The target is a TetR family transcriptional regulator from the Parcubacteria group.

Target sequence: MEPGTREKILAAARELFANQGFKSTSMSDIAAHVGITKAGLYYFFKNKESLYIAIVDDALRAAYEYLEQAVYSSNDLYRMIEALLVVGMRMGASFRAIEPGALDRSAPPYAAIVQRFEDVRRLVVACIERSGLPDPDVAAEVVLNAVHAYVVHTQCGVPRINQLDYARYLASIISNTKRT

Starting binder sequence: MSEFLTVREAEEKLEREGRDPDDAGDVLYPAYRGSPELEELVRAVREAVDENAGEDLDSILLYLLENNEFEPEDFAIVLQLFVLLWRLSQRRR

Predicted complex (target, then binder):
């Protein structure tokens, strides 16, 4: 089986978005880079936003595969939080490199991205359940929000708190939460 | 129409076909077969996994990312190669 045109289109879009920016890249630029017609490109992708969403979806799938392996290779909460932080920091950098200017979040392809985030949330819930900790849905929400805040804060400036210290402290808080 | 394999599908394919772990990139990313850039990624990941045998998965990934200057757009590829090559290394034990 020969390499798919879809895969080549995604690769070209990743490169062009990273090198010249989302706004500055046209569908014609992508078609030319791949060596196909603009009509051929539209067969696979309706617009630039759909391409960006597909790139994000592929990256989230890669992230999920790593996180799944990390959760079931280690049996403790702070290792899971460390894995979330590593992925979150690097995904944030990757998405920044190819950032769109604006996205229509009502578009159908976003449902797939929402599902990818829900899949990650379920991994975190499962990890907390396996650890025997109370209120796993609530704890997972706290963990995910704390990881997200750390990633966003660090992307906006130099982090004041070492990533591993943050993970250890958060894991300690969650692990010492008592049922009442 | 989709030409992307999951890590587990790629692992199964490599095993079924008796292929060397160095073929991981060709199986996961057939559009890039023979690419020097892909071969460099595979080599970097395989070295990190082999040199850190026995370490925790997340520690090996941190080592890989700290000792290589990967382009941001390559991170998804690096992650998939990492998980695949790590899983293959665990089977050889």
């Amino acid at each position: 089986m020969e390499p798919g045109t879809r895969e080549k289109i995604l690769a070209a879009a990743r490169e062009l978005f990273a090198n010249q920016g989302f706004k500055s890249t046209s569908m014609s630029d992508i078609a030319a880079h791949v060596g196909i017609t603009k009509a051929g490109l539209y067969y696979f992708f309706k617009n630039k936003e759909s391409l960006y969403i597909a790139i994000v979806d592929d990256a989230l799938r890669a992230a999920y595969e790593y996180l799944e392996q990390a959760v079931y290779s280690s049996n403790d909460l702070y290792r899971m939080i460390e894995a979330l932080l590593v992925v979150g920091m690097r995904m944030g950098a990757s998405f920044r490199a190819i950032e769109p200017g604006a996205l229509d979040r009502s578009a159908p392809p976003y449902a797939a991205i929402v599902q990818r985030f829900e899949d990650v949330r379920r991994l975190v819930v499962a990890c907390i359940e396996r650890s025997g900790l109370p209120d796993p849905d609530v704890a997972a929400e706290v963990v995910l929000n704390a990881v997200h805040a750390y990633v966003v804060h660090t992307q906006c400036g130099v982090p004041r708190i070492n990533q591993l210290d943050y993970a250890r402290y958060l894991a300690s808080i969650i692990s010492n939460t008592k049922r009442t | 129409m989709s030409e992307f394999l999951t890590v587990r599908e790629a692992e199964e394919k490599l095993e079924r076909e008796g292929r060397d772990p160095d073929d991981a990139g060709d199986v996961l990313y057939p559009a890039y077969r023979g690419s020097p850039e892909l071969e460099e990624l595979v080599r970097a990941v395989r070295e990190a996994v082999d040199e850190n045998a026995g370490e925790d998965l997340d520690s090996i990934l941190l080592y890989l990312l700290e000792n290589n200057e990967f382009e941001p757009e390559d991170f998804a590829i690096v992650l998939q190669l990492f998980v695949l090559l790590w899983r293959l290394s665990q089977r050889r034990r």

All structures and binding outcomes here are computational predictions, and none has been measured.

## Variant 1: positions 7, 8 and 79

The starting binder is our template, meaning the best design so far. In it, valine 7 goes to arginine, arginine 8 to tyrosine and leucine 79 to isoleucine. The old residues contact target Glu65, Glu68 (a salt bridge), and Ala62 and Tyr66, respectively.

Modelled with the target, this variant is seemingly a far weaker binder. It finds no reliable pose, so contacts cannot tell us which mutation is responsible.

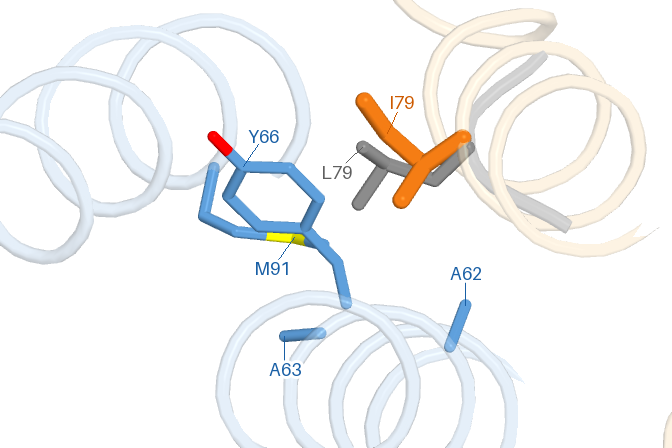
Leucine 79 to isoleucine, overlaid on the template's pose, with the old side chain gray, the new one orange, and target Ala62, Ala63, Tyr66 and Met91 blue. The close-ups each come from a single predicted structure, whose polar contacts are dashed; the description keeps to bonds found in a majority of the models.

## Variant 2: positions 15, 56 and 76

The mutations are glutamate 15 to aspartate, aspartate 56 to serine and alanine 76 to serine. Glu15 has no lasting target contact, Asp56 forms a salt bridge with target Arg79, and Ala76 rests on target Ala59.

Predicted binding is on par with that of the template, which stays. Ser56 hydrogen-bonds to target Arg79, perhaps compensating for the salt bridge, while Ser76 only grazes the surface.

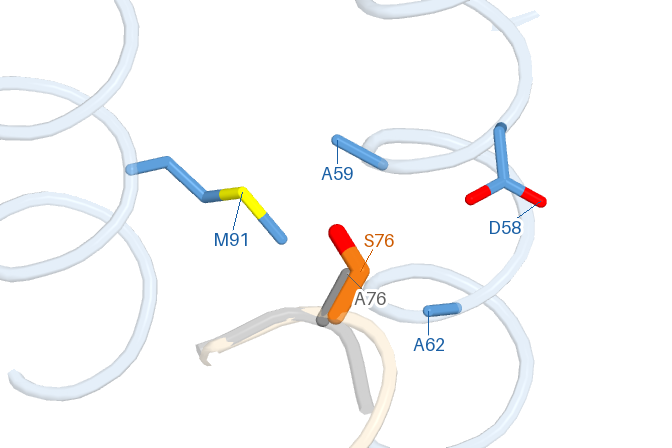
Alanine 76 to serine, beside target Asp58, Ala59, Ala62 and Met91.

## Variant 3: positions 6, 40, 58 and 80

Threonine 6 goes to serine, glutamate 40 to arginine, aspartate 58 to glutamate and glutamine 80 to arginine. The first two have little or no target contact. Asp58 pairs with target Arg79 but sits near the like charge of target Glu82, and Gln80 hydrogen-bonds to target Glu65.

Predicted binding improves, and this becomes the template. Arg80 makes a salt bridge with target Glu65, though near target Arg61. Glu58 still leans on target Arg79, without the salt bridge or the close acidic neighbour. Either change could explain the gain.

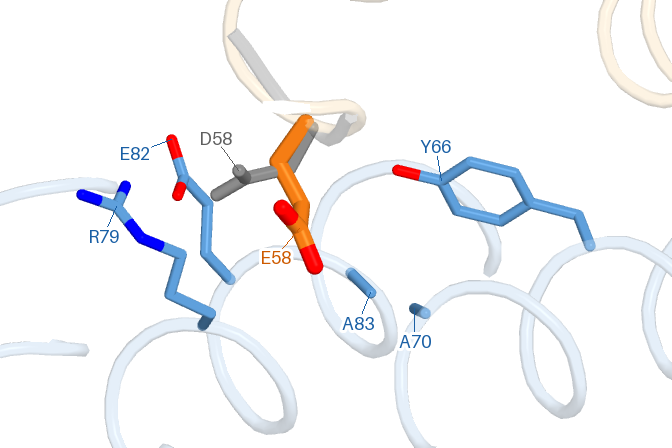
Aspartate 58 to glutamate, near target Arg79 and Glu82.

## Variant 4: positions 4, 58, 71 and 79

Here phenylalanine 4 goes to glycine, glutamates 58 and 71 to proline, and leucine 79 to isoleucine. Phe4 contacts target Glu7 and Arg61, Glu58 meets target Arg79, and Leu79 covers target Ala62 and Tyr66. Glu71 has no steady partner.

The modelled variant appears to bind far more weakly. Gly4 loses its hold on the target, as do binder Glu73 and Ala76, while Ile79 keeps both partners. Removing the aromatic ring may be costly, but the other mutations could contribute.

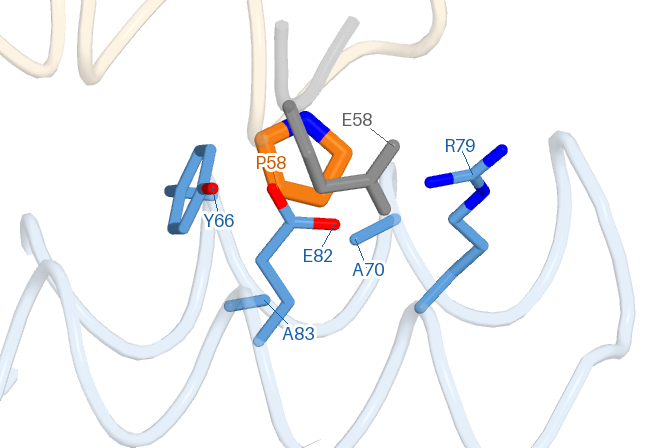
Glutamate 58 to proline, near target Arg79, Glu82 and Ala83.

## Variant 5: position 47

Glutamate 47 to aspartate shortens a side chain in the binder's third helix that has no regular target contact.

Computed binding matches that of the template, which is retained. Asp47 also stays clear of the target and keeps the charge, presumably why little changes.

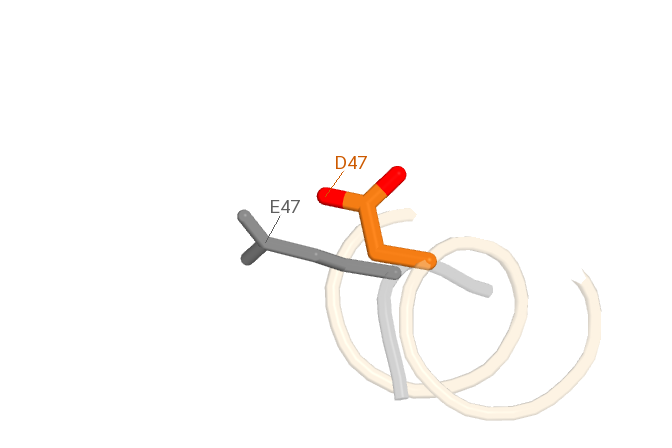
Glutamate 47 to aspartate, with no target residue near enough to draw.

## Variant 6: positions 30, 62 and 65

Proline 30 goes to arginine, leucine 62 to tyrosine and leucine 65 to isoleucine. Pro30 brushes target Glu7, while the leucines, in the fourth helix, lie against target Val86 and Arg90, respectively.

Predicted binding worsens sharply, and no dependable pose emerges. A bulky ring and a β-branched side chain might disrupt this helix's packing, but there are no contacts to check that against.

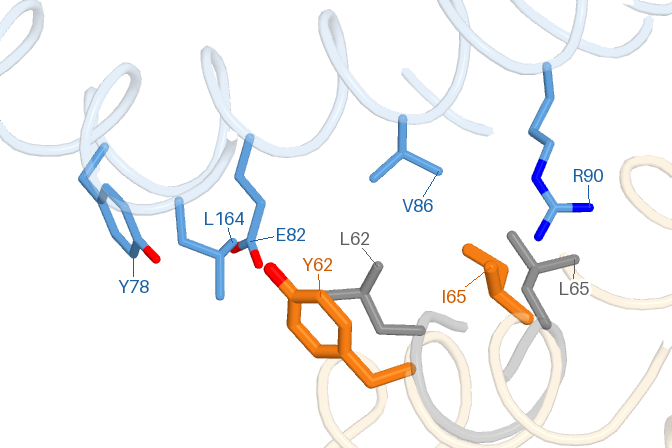
Leucine 62 to tyrosine and leucine 65 to isoleucine, overlaid on the template's pose near target Val86 and Arg90.

## Variant 7: position 32

Tyrosine 32 to leucine changes a binder loop residue that sits on target Ala11.

In the model, this variant is seemingly no different as a binder, and it is not kept. Leu32 only just reaches target Ala11, suggesting that the ring contributes little.

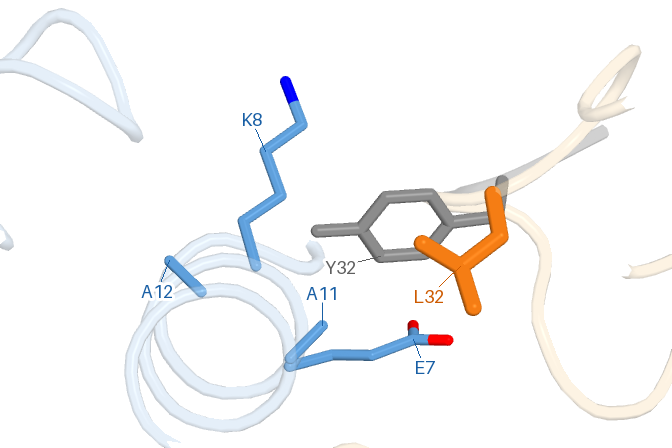
Tyrosine 32 to leucine, beside target Glu7, Lys8 and Ala11.

## Variant 8: positions 7, 65, 76 and 79

The mutations are valine 7 to isoleucine, leucine 65 to phenylalanine, alanine 76 to valine and leucine 79 to isoleucine. In order, the old residues touch target Glu65, Arg90, Ala59, and both Ala62 and Tyr66.

Predicted binding is far worse than the template's. Ile79 makes only glancing contact, and the backbone hydrogen bonds to target Glu65 and Ser94 disappear. Two new β-branched residues a turn apart may keep the fifth helix from seating, though neither is tested alone.

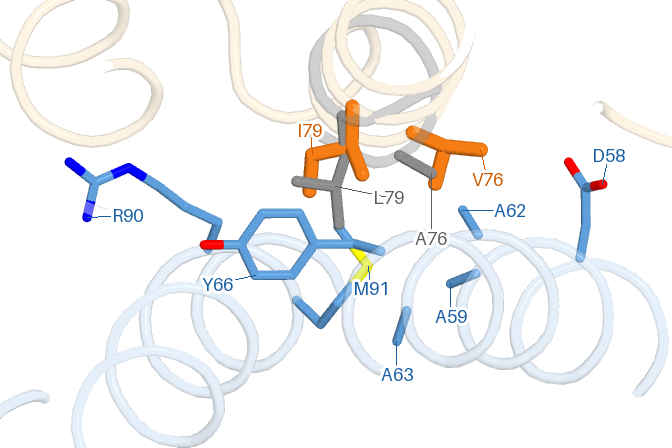
Leucine 79 to isoleucine and alanine 76 to valine, facing target Ala59, Ala62, Tyr66 and Met91.

## Variant 9: positions 31, 58 and 60

Alanine 31 goes to glycine, glutamate 58 to phenylalanine and isoleucine 60 to threonine. Ala31 nestles against target Gly4, Glu7 and Lys8, Glu58 meets target Arg79, and Ile60 has no stable target contact.

Computed binding worsens. Yet Gly31 gains a backbone hydrogen bond to target Gly4, and Phe58 spreads over target Arg79, Glu82, Ala83 and Val86. Binder Leu62 loses target Val86, so the ring may displace a useful neighbour, or the polar Thr60 may weaken the binder's own packing.

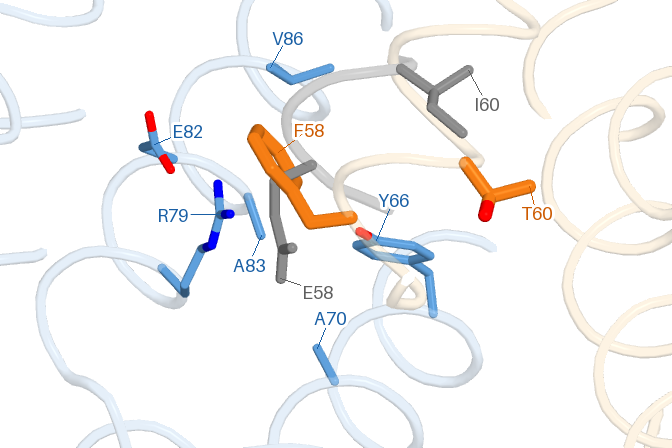
Glutamate 58 to phenylalanine and isoleucine 60 to threonine, with target Arg79, Glu82, Ala83 and Val86.

## Variant 10: position 4

Phenylalanine 4 to tryptophan enlarges a loop residue that touches target Glu7 and has a backbone hydrogen bond to target Arg61.

The modelled variant is seemingly a stronger binder and becomes the template. Trp4 lies against target Arg61 and Glu65, and binder Arg80 is no longer close to that arginine's charge. The broader indole probably offers these long side chains a better packing surface.

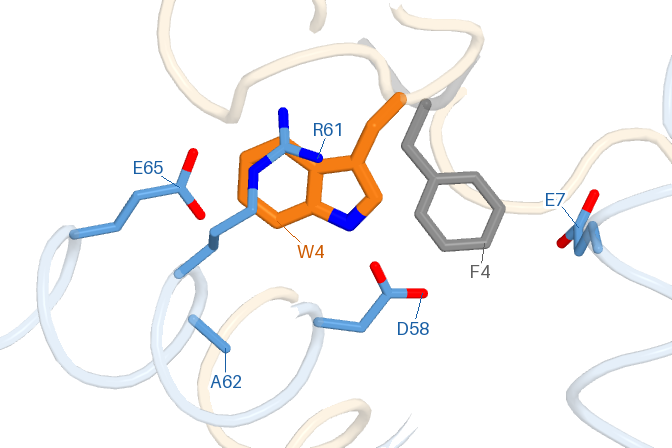
Phenylalanine 4 to tryptophan, near target Glu7, Arg61 and Glu65.

## Variant 11: positions 31, 32 and 72

Alanine 31 goes to glycine, tyrosine 32 to leucine and proline 72 to aspartate. The loop pair covers target Gly4, Glu7, Lys8 and Ala11, while Pro72 has a backbone hydrogen bond to target Ser94.

Predicted binding is better than the template's, and all three mutations carry forward. Gly31 makes a backbone hydrogen bond to target Glu7, and Leu32 meets target Lys8 and Ala11. Asp72 keeps the bond to target Ser94 and adds contact with target Ala93. The loop may settle more closely, and aspartate generally suits a helix's first turn, but the credit cannot be divided.

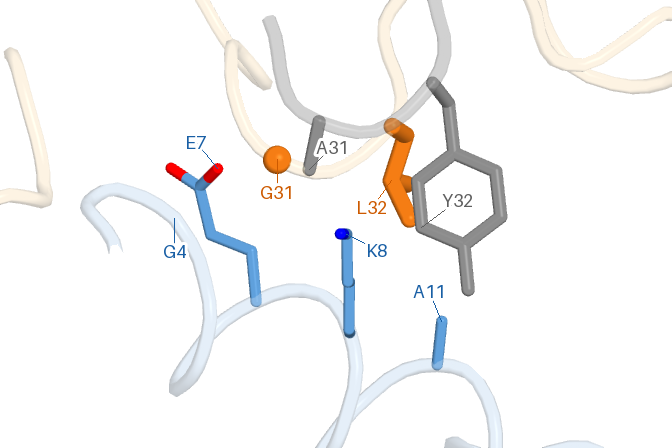
Tyrosine 32 to leucine and alanine 31 to glycine, against target Gly4, Glu7, Lys8 and Ala11.

## Variant 12: positions 58, 65 and 75

Now glutamate 58 goes to aspartate, leucine 65 to proline and phenylalanine 75 to leucine. Glu58 touches target Arg79, Leu65 skims target Val86 and Arg90, and Phe75 rests on target Arg90 and Met91.

Predicted binding falls steeply. Asp58 regains both the salt bridge to target Arg79 and the proximity to target Glu82, and Leu75 keeps the ring's partners. The contacts explain little, though I suspect Pro65, which lacks the amide hydrogen a helix needs.

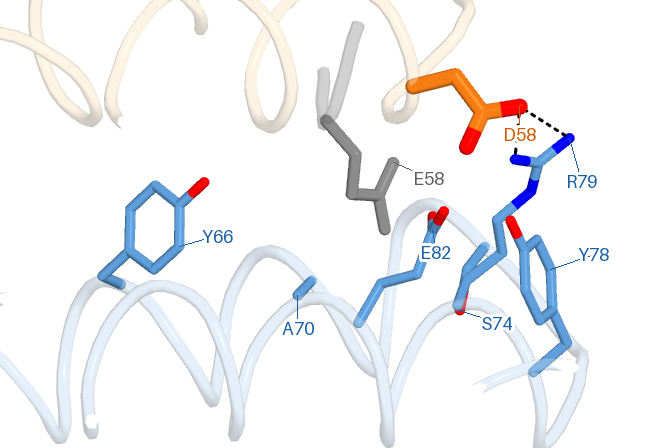
Glutamate 58 to aspartate, beside target Arg79 and Glu82.

## Variant 13: positions 30, 32, 77 and 83

Proline 30 goes to arginine, leucine 32 to glutamate, isoleucine 77 to tyrosine and valine 83 to methionine. The loop residues contact target Glu7, Lys8 and Ala11, Ile77 grazes target Arg14, and Val83 sits against target Tyr66 and Gln69.

This variant is modelled as a far weaker binder. It cannot be placed on the target with confidence, leaving the cause unresolved.

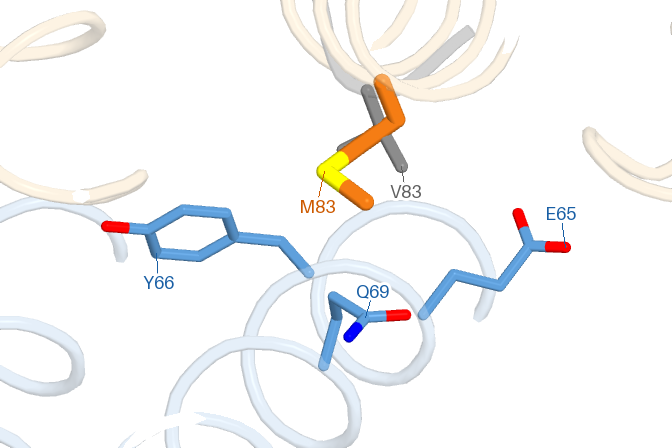
Valine 83 to methionine, with target Glu65, Tyr66 and Gln69.

## Variant 14: position 73

Glutamate 73 to aspartate shortens a residue early in the fifth helix that touches target Ala18.

Expected binding is level with that of the template, which stays. Asp73 contacts target Arg14 instead, so this spot apparently accommodates either acid.

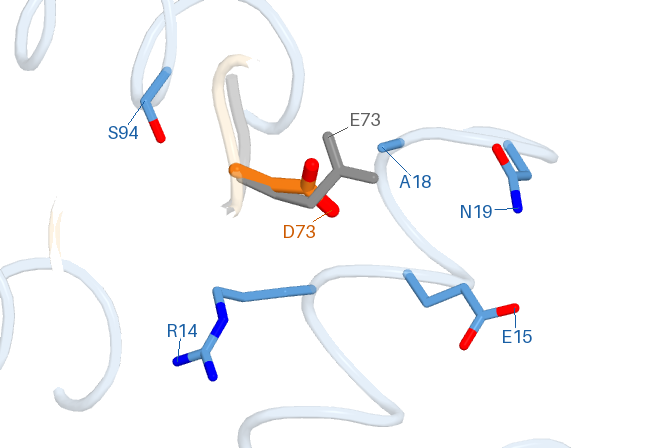
Glutamate 73 to aspartate, near target Arg14 and Ala18.

## Variant 15: position 83

Valine 83 to tryptophan replaces a fifth-helix residue lying against target Tyr66 and Gln69.

Predicted binding worsens greatly. Trp83 keeps both partners, reaches target Ala70 and hydrogen-bonds to target Gln69. However, binder Leu57 and Trp86 lose their packing on that glutamine, and binder Arg87 loses its hydrogen bond to it. The indole seems to gain its contacts by crowding out its neighbours.

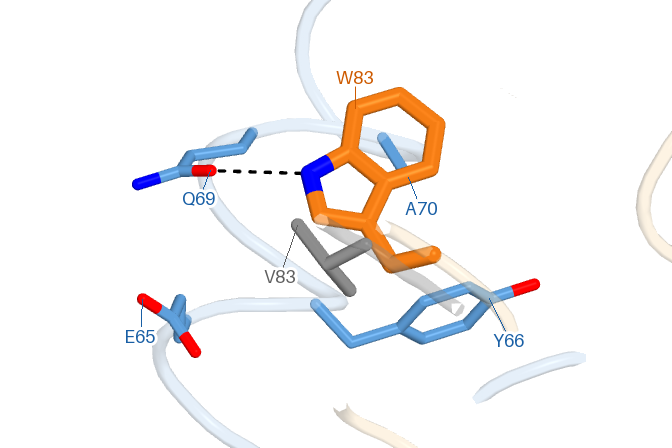
Valine 83 to tryptophan, against target Tyr66, Gln69 and Ala70.

## Variant 16: position 79

Leucine 79 to methionine alters the middle of the fifth helix, where the template touches target Tyr66.

In the modelled complex, the variant looks like a weaker binder. Met79 contacts target Ala62 as well as Tyr66, so reach is probably not the problem. Since every isoleucine variant here also fares badly, albeit alongside other mutations, leucine's particular shape may matter.

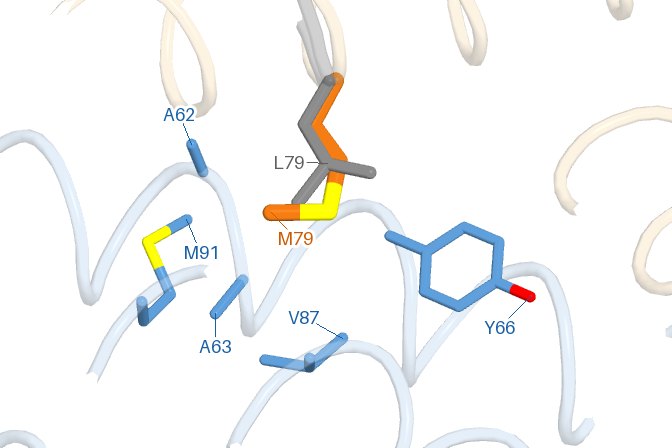
Leucine 79 to methionine, facing target Ala62, Tyr66 and Met91.

## Variant 17: position 87

Arginine 87 to tryptophan changes a residue late in the fifth helix that lies along target Gln69 and hydrogen-bonds to it.

Computed binding is much worse than the template's. The binder shifts, Trp87 meets target Val138, and binder residues 30 to 32 lose target Glu7 and Lys8. The arginine's flexible, polar contact likely helps hold the pose.

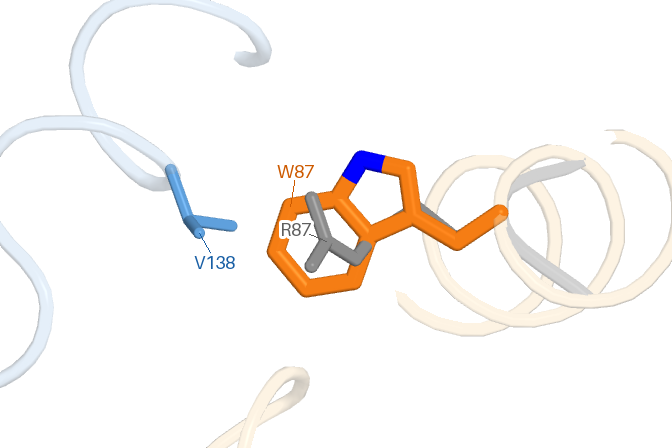
Arginine 87 to tryptophan beside target Val138, with the old binder overlaid on the new pose.

## Variant 18: position 58

Glutamate 58 to proline, this time alone, replaces a residue early in the fourth helix that leans on target Arg79.

Predicted binding holds, and the template is unchanged. Pro58 contacts target Ser74, Arg79 and Met80. A helix's first turn often tolerates proline, which suggests that variant 4 suffers from its other mutations, although its template differs.

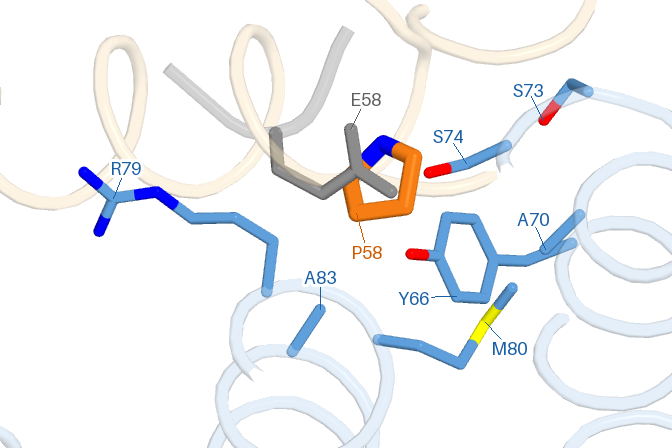
Glutamate 58 to proline, near target Ser74, Arg79 and Met80.

## The resulting design

The best design is variant 11, predicted to bind far better than the start, with a confidently modelled interface. It carries Trp4, Ser6, Gly31, Leu32, Arg40, Glu58, Asp72 and Arg80.

Final binder sequence: MSEWLSVREAEEKLEREGRDPDDAGDVLYPGLRGSPELERLVRAVREAVDENAGEDLESILLYLLENNEFEDEDFAIVLRLFVLLWRLSQRRR

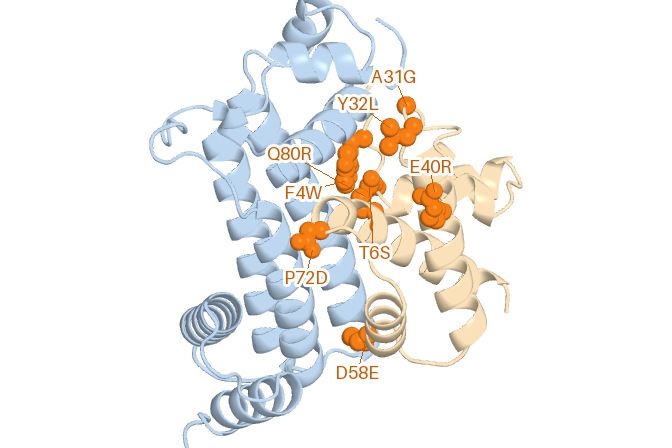
The final complex, with the target pale blue, the binder pale orange and side chains that differ from the start as orange spheres.

The predictions favor a hydrophobic patch around target Tyr66, built from binder Leu57, Leu61, Leu79, Phe82 and Val83. Fit appears to matter more than bulk: leucine beats methionine at 79, and valine far outperforms tryptophan at 83. Alongside, the small Ala76 sits on target Ala59 and the aromatic Phe75 on target Arg90 and Met91, though neither is varied alone.

Around that patch, the models favor tryptophan at binder position 4, against target Arg61, and arginine at 87, hydrogen-bonded to target Gln69. Binder Arg80, opposite target Glu65, and the trio of Gly31, Leu32 and Asp72 are favored too, but only as parts of combined changes. Binder positions 47, 58 and 73 tolerate the single mutations tried.

The clearest things to avoid are large aromatics at binder positions 83 and 87. With less certainty, the predictions also argue against β-branched residues at 76 and 79, glycine at 4 and proline at 65.